Student: The target is a DUF1488 domain-containing protein from Shewanella: MNQSIIFTDIVEWDEALKQVYLIVQVQGVNVSCFIKPAIIEKLTSTTIKNGTEALVAFEQVRFDIEDLAEALIESESFDEHGHIYIE

The starting nanobody, numbered sequentially along its chain, is: QVQLVESGGGLVQPGGSLRLSCAASGITIRNKIVGWYRQAPGKQRELVARSFRNGSLVYADSVKGRFTISRDNDKSTVYLQMNSLKPEDTAVYYCNIVAVDVAGVTIDESWGQGTQVTVSS

This is the structural model for those sequences.
Amino acid sequence: MNQSIIFTDIVEWDEALKQVYLIVQVQGVNVSCFIKPAIIEKLTSTTIKNGTEALVAFEQVRFDIEDLAEALIESESFDEHGHIYIE
Amino acid sequence: QVQLVESGGGLVQPGGSLRLSCAASGITIRNKIVGWYRQAPGKQRELVARSFRNGSLVYADSVKGRFTISRDNDKSTVYLQMNSLKPEDTAVYYCNIVAVDVAGVTIDESWGQGTQVTVSS
């Protein structure tokens, strides 16, 4: 069955938790997807020093991150708060 | 079985050019991150160039303006055009492919065996 998964343009850096978050619509409901810098660093082969660098690097590998997020959503791998973590 | 085979290395004078090729078998590269690394004797392996799925390219500062990474997705081949070569470019050059494995939710890496580039007068 085709799931309605829509990746939005809402992407921000969470300074307190040192991670990127992305809003994804799943069946019309907003779901927060949190991405640790370490996985972005592995995909880009770079070191991320701040939020600006994190967001620039994220955009280089957005398609790869979205593929991982889609796989997690399709396997219903949400935490107790309904969030997705990519780490 | 994934295999990456580099070719095109050799001995060249300073200021010369070489074009490295990396033939990939058992894998398609269209939706993959591809790159070149190098390792000089007694040094750690370092990134030279990387090509991303979105078309963006990244180069080490030491090679910017002299080296160009490219790919031919139909031939599953990655290239590195090296111009204005310097003795400090002497190294073994390795091809690298990085891909997301959605089934396992993992990141997979593949490496070639390397090709020697020697820049010497």

Tutor: All structures and binding outcomes here are computed by a model, not measured.

Student: How does predicted binding shift, if at all, with I33Y/R53H?

Tutor: It shifts sharply downward. In the starting design, I33 in CDR1 rests against target L43, while R53 in CDR2 lies against target F63 and forms salt bridges with D64 and D67. Histidine is shorter and mostly uncharged, so it probably cannot replace those bridges, and tyrosine adds bulk. The variant has no reliable pose, and either edit could be responsible. The start remains the current lead.

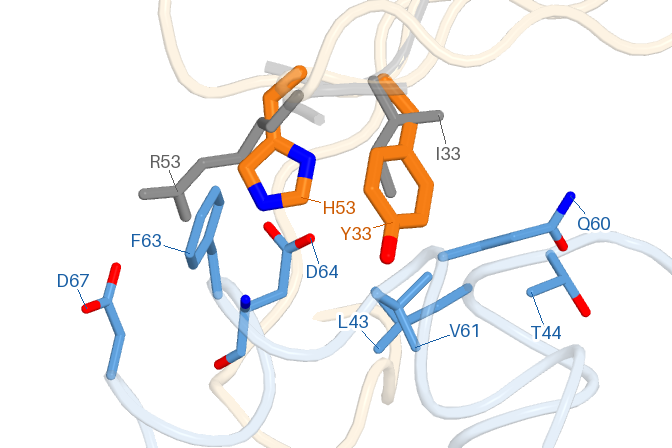
R53H and I33Y overlaid on the starting pose near target L43, F63, D64 and D67, with old side chains gray, new ones orange and target residues blue. Only one of the repeated predictions is pictured each time, with dashes for its possible hydrogen bonds; the text goes by what most predictions agree on, which may be fewer bonds.

Student: Is modelled binding worse or better with S56D/T106K?

Tutor: Much worse. Both positions are peripheral: S56 in CDR2 grazes target Q60, and T106 in CDR3 grazes target L68. Each edit puts a charge on a small neutral site, and the model no longer places the binder with confidence. Such faint contacts don't explain so large a drop.

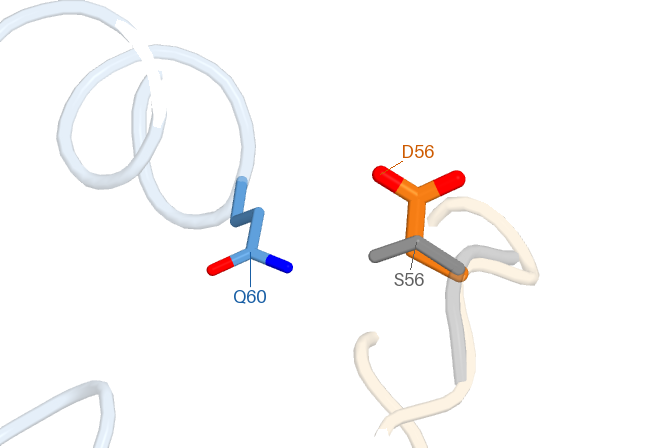
S56D overlaid on the starting pose beside target Q60.

Student: Would R50Y/R53N be a predicted gain or loss?

Tutor: A large loss, with no dependable pose. R50 in CDR2 hydrogen-bonds to the backbone of target L43, which a rigid tyrosine may be unable to do. Asparagine at 53 lacks the charge for salt bridges. Removing both arginines plausibly costs attraction to this acidic target.

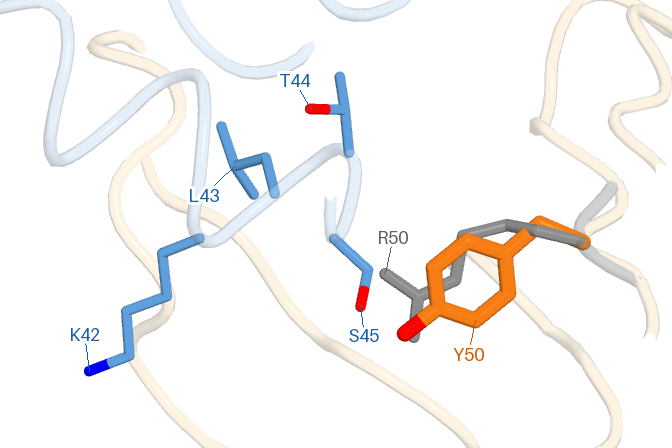
R50Y overlaid on the starting pose near target K42, L43, T44 and S45.

Student: Which way does computed binding move with R50G/F52Y/S56D?

Tutor: Far downward, and the pose becomes uncertain. Glycine removes the side chain that reaches the target's L43 backbone. F52 in CDR2 sits against target T44, Q60 and V61, where an added hydroxyl might lack room or a partner. Aspartate at 56 also returns, so no single edit can be blamed.

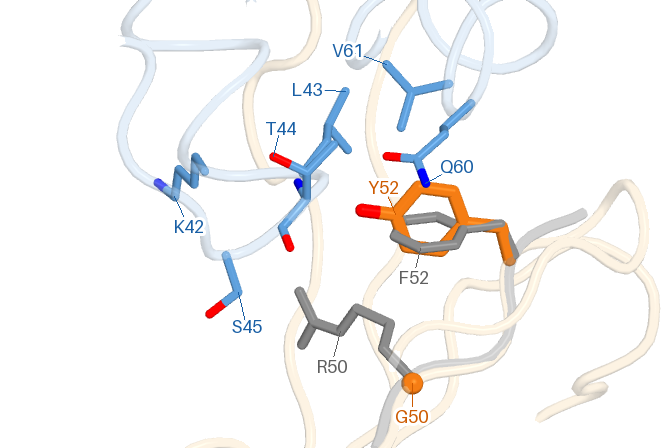
F52Y and R50G overlaid on the starting pose near target L43, T44, Q60 and V61.

Student: Is binding expected to be worse or better with D101N?

Tutor: Better, and this variant becomes the current lead. D101 in CDR3 has no consistent contact with the target, and N101 only brushes target L68, so contacts explain little. The edit keeps the shape while removing a negative charge, which may ease repulsion from the target's acidic helix carrying D64 and D67.

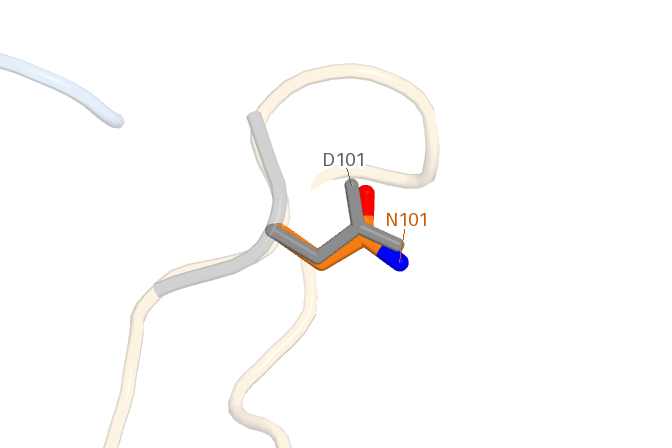
D101N, with no target residue close enough to be drawn.

Student: Does the model see a gain or a loss with N31P/I33L/F52Y?

Tutor: A heavy loss, leaving no convincing pose. N31 in CDR1 lightly touches target D64, and proline could distort that loop. Leucine changes the branching of the side chain against target L43, and tyrosine again adds a hydroxyl to the ring against target V61. Any of these could matter. The current lead still carries only D101N.

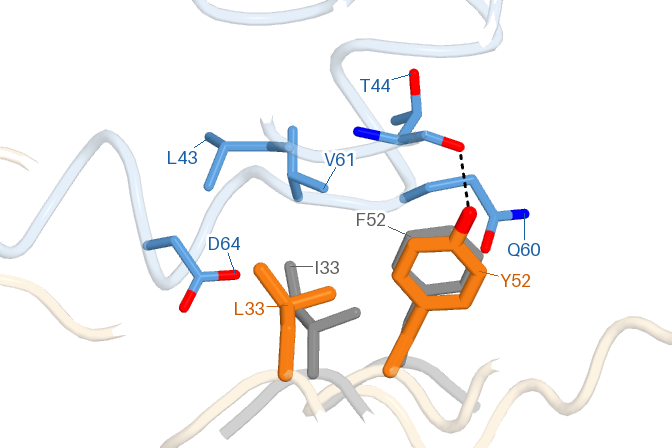
F52Y and I33L near target L43, T44, Q60, V61 and D64.

Student: Can you tell me how predicted binding shifts with V102T/V105L/I107V?

Tutor: It shifts upward, and all three CDR3 edits join the current lead. Each keeps its target partners: D67 and A71 for T102, L72 for L105, and I39, K42 and L43 for V107. Meanwhile, binder V100 gains contact with target L43, and binder R50 gives up its bond to that residue's backbone, now bonding to target S45.

Student: Why would that help?

Tutor: Threonine keeps valine's shape while offering a hydroxyl near an aspartate. A longer side chain at 105 and a shorter one at 107 may let the loop settle more comfortably on the target's hydrophobic residues. None is tested alone, so the credit is shared.

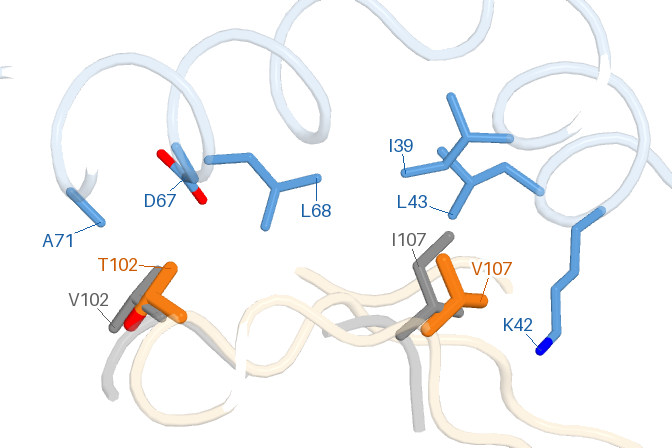
I107V and V102T near target I39, K42, L43, D67 and A71.

Student: Is computed binding worse or better with S56E?

Tutor: Far worse, with no reliable pose. The serine only skims target Q60, yet this edit alone is enough. Repulsion from the acidic target is a possible cause, which would also fit the variants containing S56D, though the contacts don't establish it.

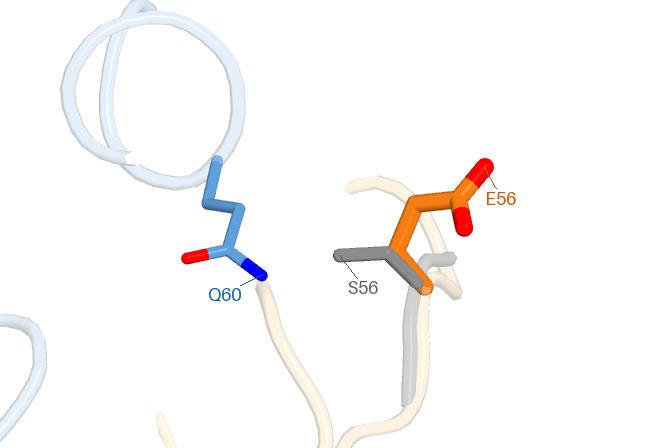
S56E overlaid on the lead's pose beside target Q60.

Student: Would R53L be a gain or a loss in the predictions?

Tutor: A large loss, and the model cannot settle on a pose. Leucine could still lie against target F63, but it cannot form salt bridges with target D64 and D67. This isolated edit suggests that the arginine's charge and reach are central, in keeping with the variants bearing histidine or asparagine there.

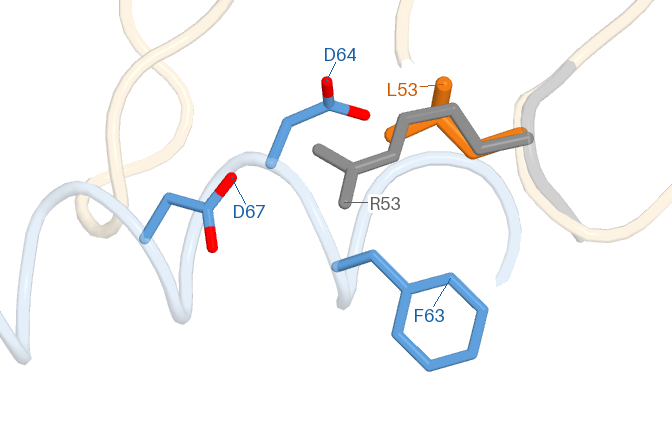
R53L overlaid on the lead's pose near target F63, D64 and D67.

Student: What happens to modelled binding with R50T/V100R?

Tutor: It falls steeply, and no trustworthy pose remains. Threonine is probably too short to keep R50's hydrogen bond to target S45. V100 nestles among target L43, D64 and L68, and although arginine might pair with the aspartate, it would bring bulk and charge between the leucines.

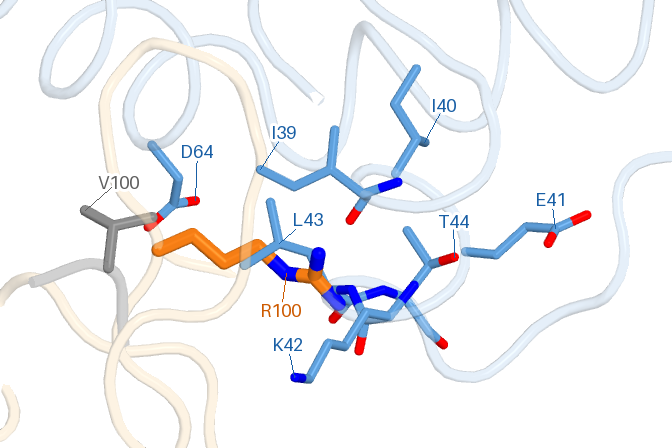
V100R overlaid on the lead's pose near target I39, L43, T44 and D64.

Student: Is predicted binding worse or better with V100L/T102N?

Tutor: Much worse. L100 still meets target L43, D64 and L68, but N102 loses the threonine's contacts with target D67 and A71. That points toward position 102, where a compact branched shape may matter. Leucine could also fit poorly despite touching the same partners.

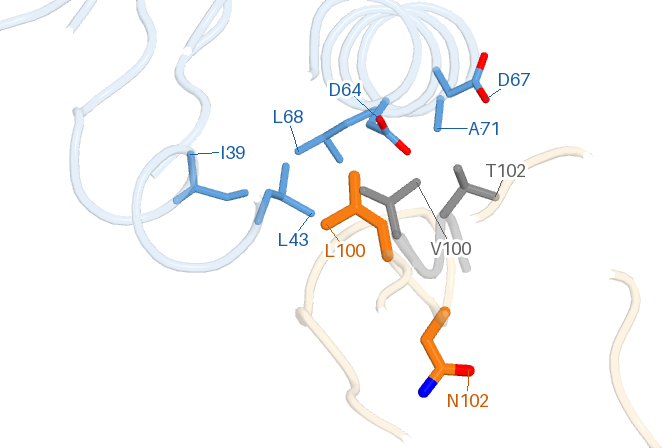
V100L and T102N near target L43, D64, D67, L68 and A71.

Student: Would you expect a gain or a loss from V98W/T102I?

Tutor: The prediction is a large loss, without a credible pose. V98 in CDR3 touches target L43, and tryptophan is far bigger. Isoleucine at 102 is branched like threonine and valine, but takes more room against target D67 and A71. Crowding at either site is plausible.

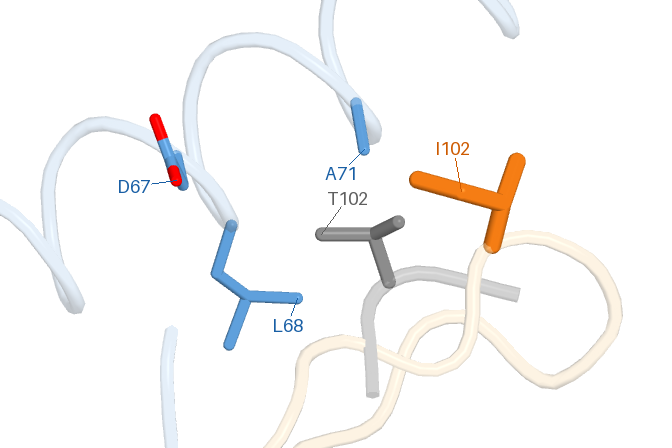
T102I near target D67, L68 and A71.

Student: How does computed binding shift with N54Q/V100Q/V107I?

Tutor: Strongly downward, with the binder's placement uncertain. N54 in CDR2 hydrogen-bonds to the backbone of target E59 and leans on Q60, so a longer glutamine may overshoot. Glutamine at 100 puts a polar group between the target's leucines. Isoleucine at 107 is compatible with the starting pose, making it the less likely cause.

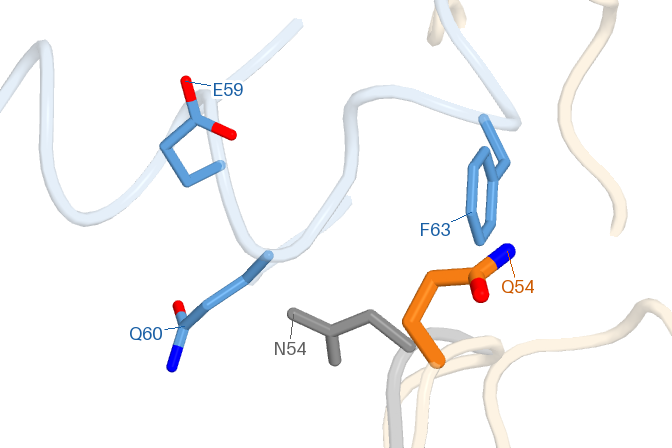
N54Q overlaid on the lead's pose near target E59, Q60 and F63.

Student: Is modelled binding worse or better with V100Y?

Tutor: Far worse, again with no dependable pose. This isolates position 100, suggesting that the space among target L43, D64 and L68 cannot take an aromatic ring. Arginine, leucine and glutamine are also larger than valine and appear in losing variants, so a size limit fits them all.

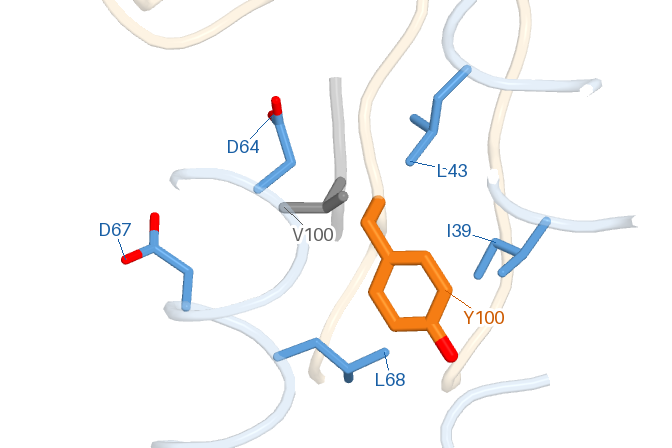
V100Y near target I39, L43, D64, D67 and L68.

Student: Would I33T/S56R/L105Y be a predicted gain or loss?

Tutor: A large loss, and the pose is unresolved. Threonine offers target L43 less hydrophobic surface, while tyrosine may be too bulky against target L72. Position 56 now appears in losing variants with either charge, so size could matter there too, though the accompanying edits cloud that reading.

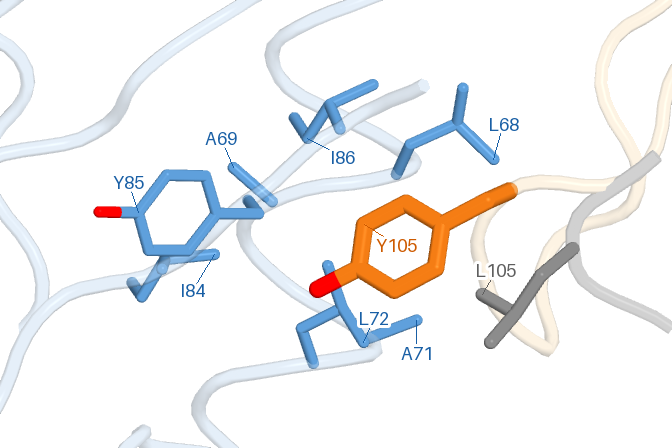
L105Y overlaid on the lead's pose near target L68, A71, L72 and Y85.

Student: Which way does predicted binding move with R50K/G104E?

Tutor: Upward, and both edits enter the current lead. K50 keeps the positive charge and the hydrogen bond to target S45, and adds contact with target T44, perhaps because lysine is slimmer. Position 104 in CDR3 makes no lasting target contact before or after. The visible change is at 50, but the glutamate could contribute through loop shape.

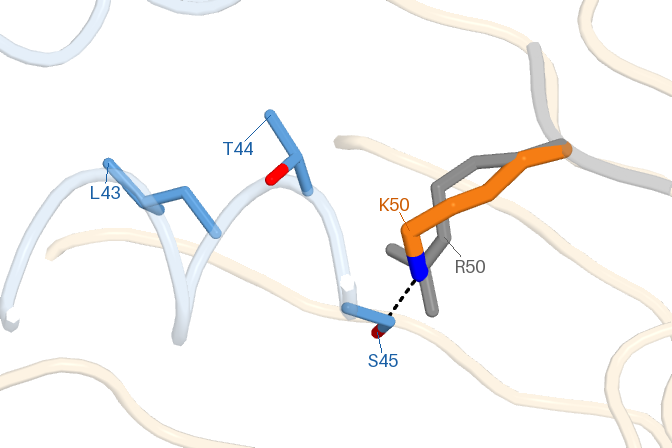
R50K near target L43, T44 and S45.

Student: Is computed binding worse or better with K50R/T102A/L105I?

Tutor: Worse. R50 bonds to the backbone of target K42 and L43 in place of lysine's contacts with T44 and S45. A102 loses target D67 and only grazes A71, while I105 touches both A71 and L72. Binder I33 and V100 pick up target D64 and D67, respectively, but binder V98 and V100 both leave target L43. The new contacts apparently don't make up for those lost, and the edits are not kept.

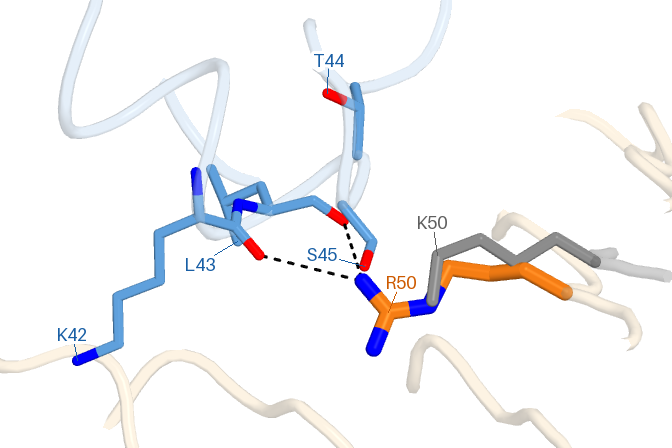
K50R near target K42, L43, T44 and S45.

Student: Which design is best overall?

Tutor: The one carrying R50K/D101N/V102T/G104E/V105L/I107V. It has a confidently modelled interface and is predicted to bind far better than the start.

Its sequence is: QVQLVESGGGLVQPGGSLRLSCAASGITIRNKIVGWYRQAPGKQRELVAKSFRNGSLVYADSVKGRFTISRDNDKSTVYLQMNSLKPEDTAVYYCNIVAVNTAELTVDESWGQGTQVTVSS

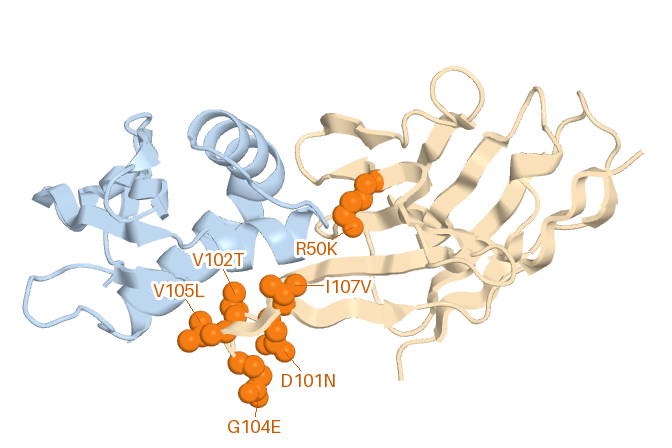
The whole final complex, with the target pale blue, the binder pale orange and side chains that differ from the start as orange spheres.

Student: What does this target want from a binder?

Tutor: The predictions favor a mix of charge pairing and closely fitted hydrophobic contact on its helices. In CDR2, they favor R53 against target D64 and D67, F52 against target T44, Q60 and V61, and N54 reaching the target's E59 backbone. Lysine at binder position 50 joins framework Y37 in hydrogen-bonding to target S45.

Around target L43, they favor modest aliphatic side chains: binder I33, V98, V100 and V107. Further along the surface, compact T102 suits target D67 and A71, L105 covers target L72, and neutral asparagine is preferred to aspartate at binder position 101.

The clearest things to avoid, each shown by a lone edit, are a hydrophobic replacement for R53, an aromatic ring at 100 and glutamate at 56. Preferences at the other contact positions are less certain because they come from combined edits or untested residues. Overall, the predictions favor conservative changes at the interface that preserve its salt bridges and fit.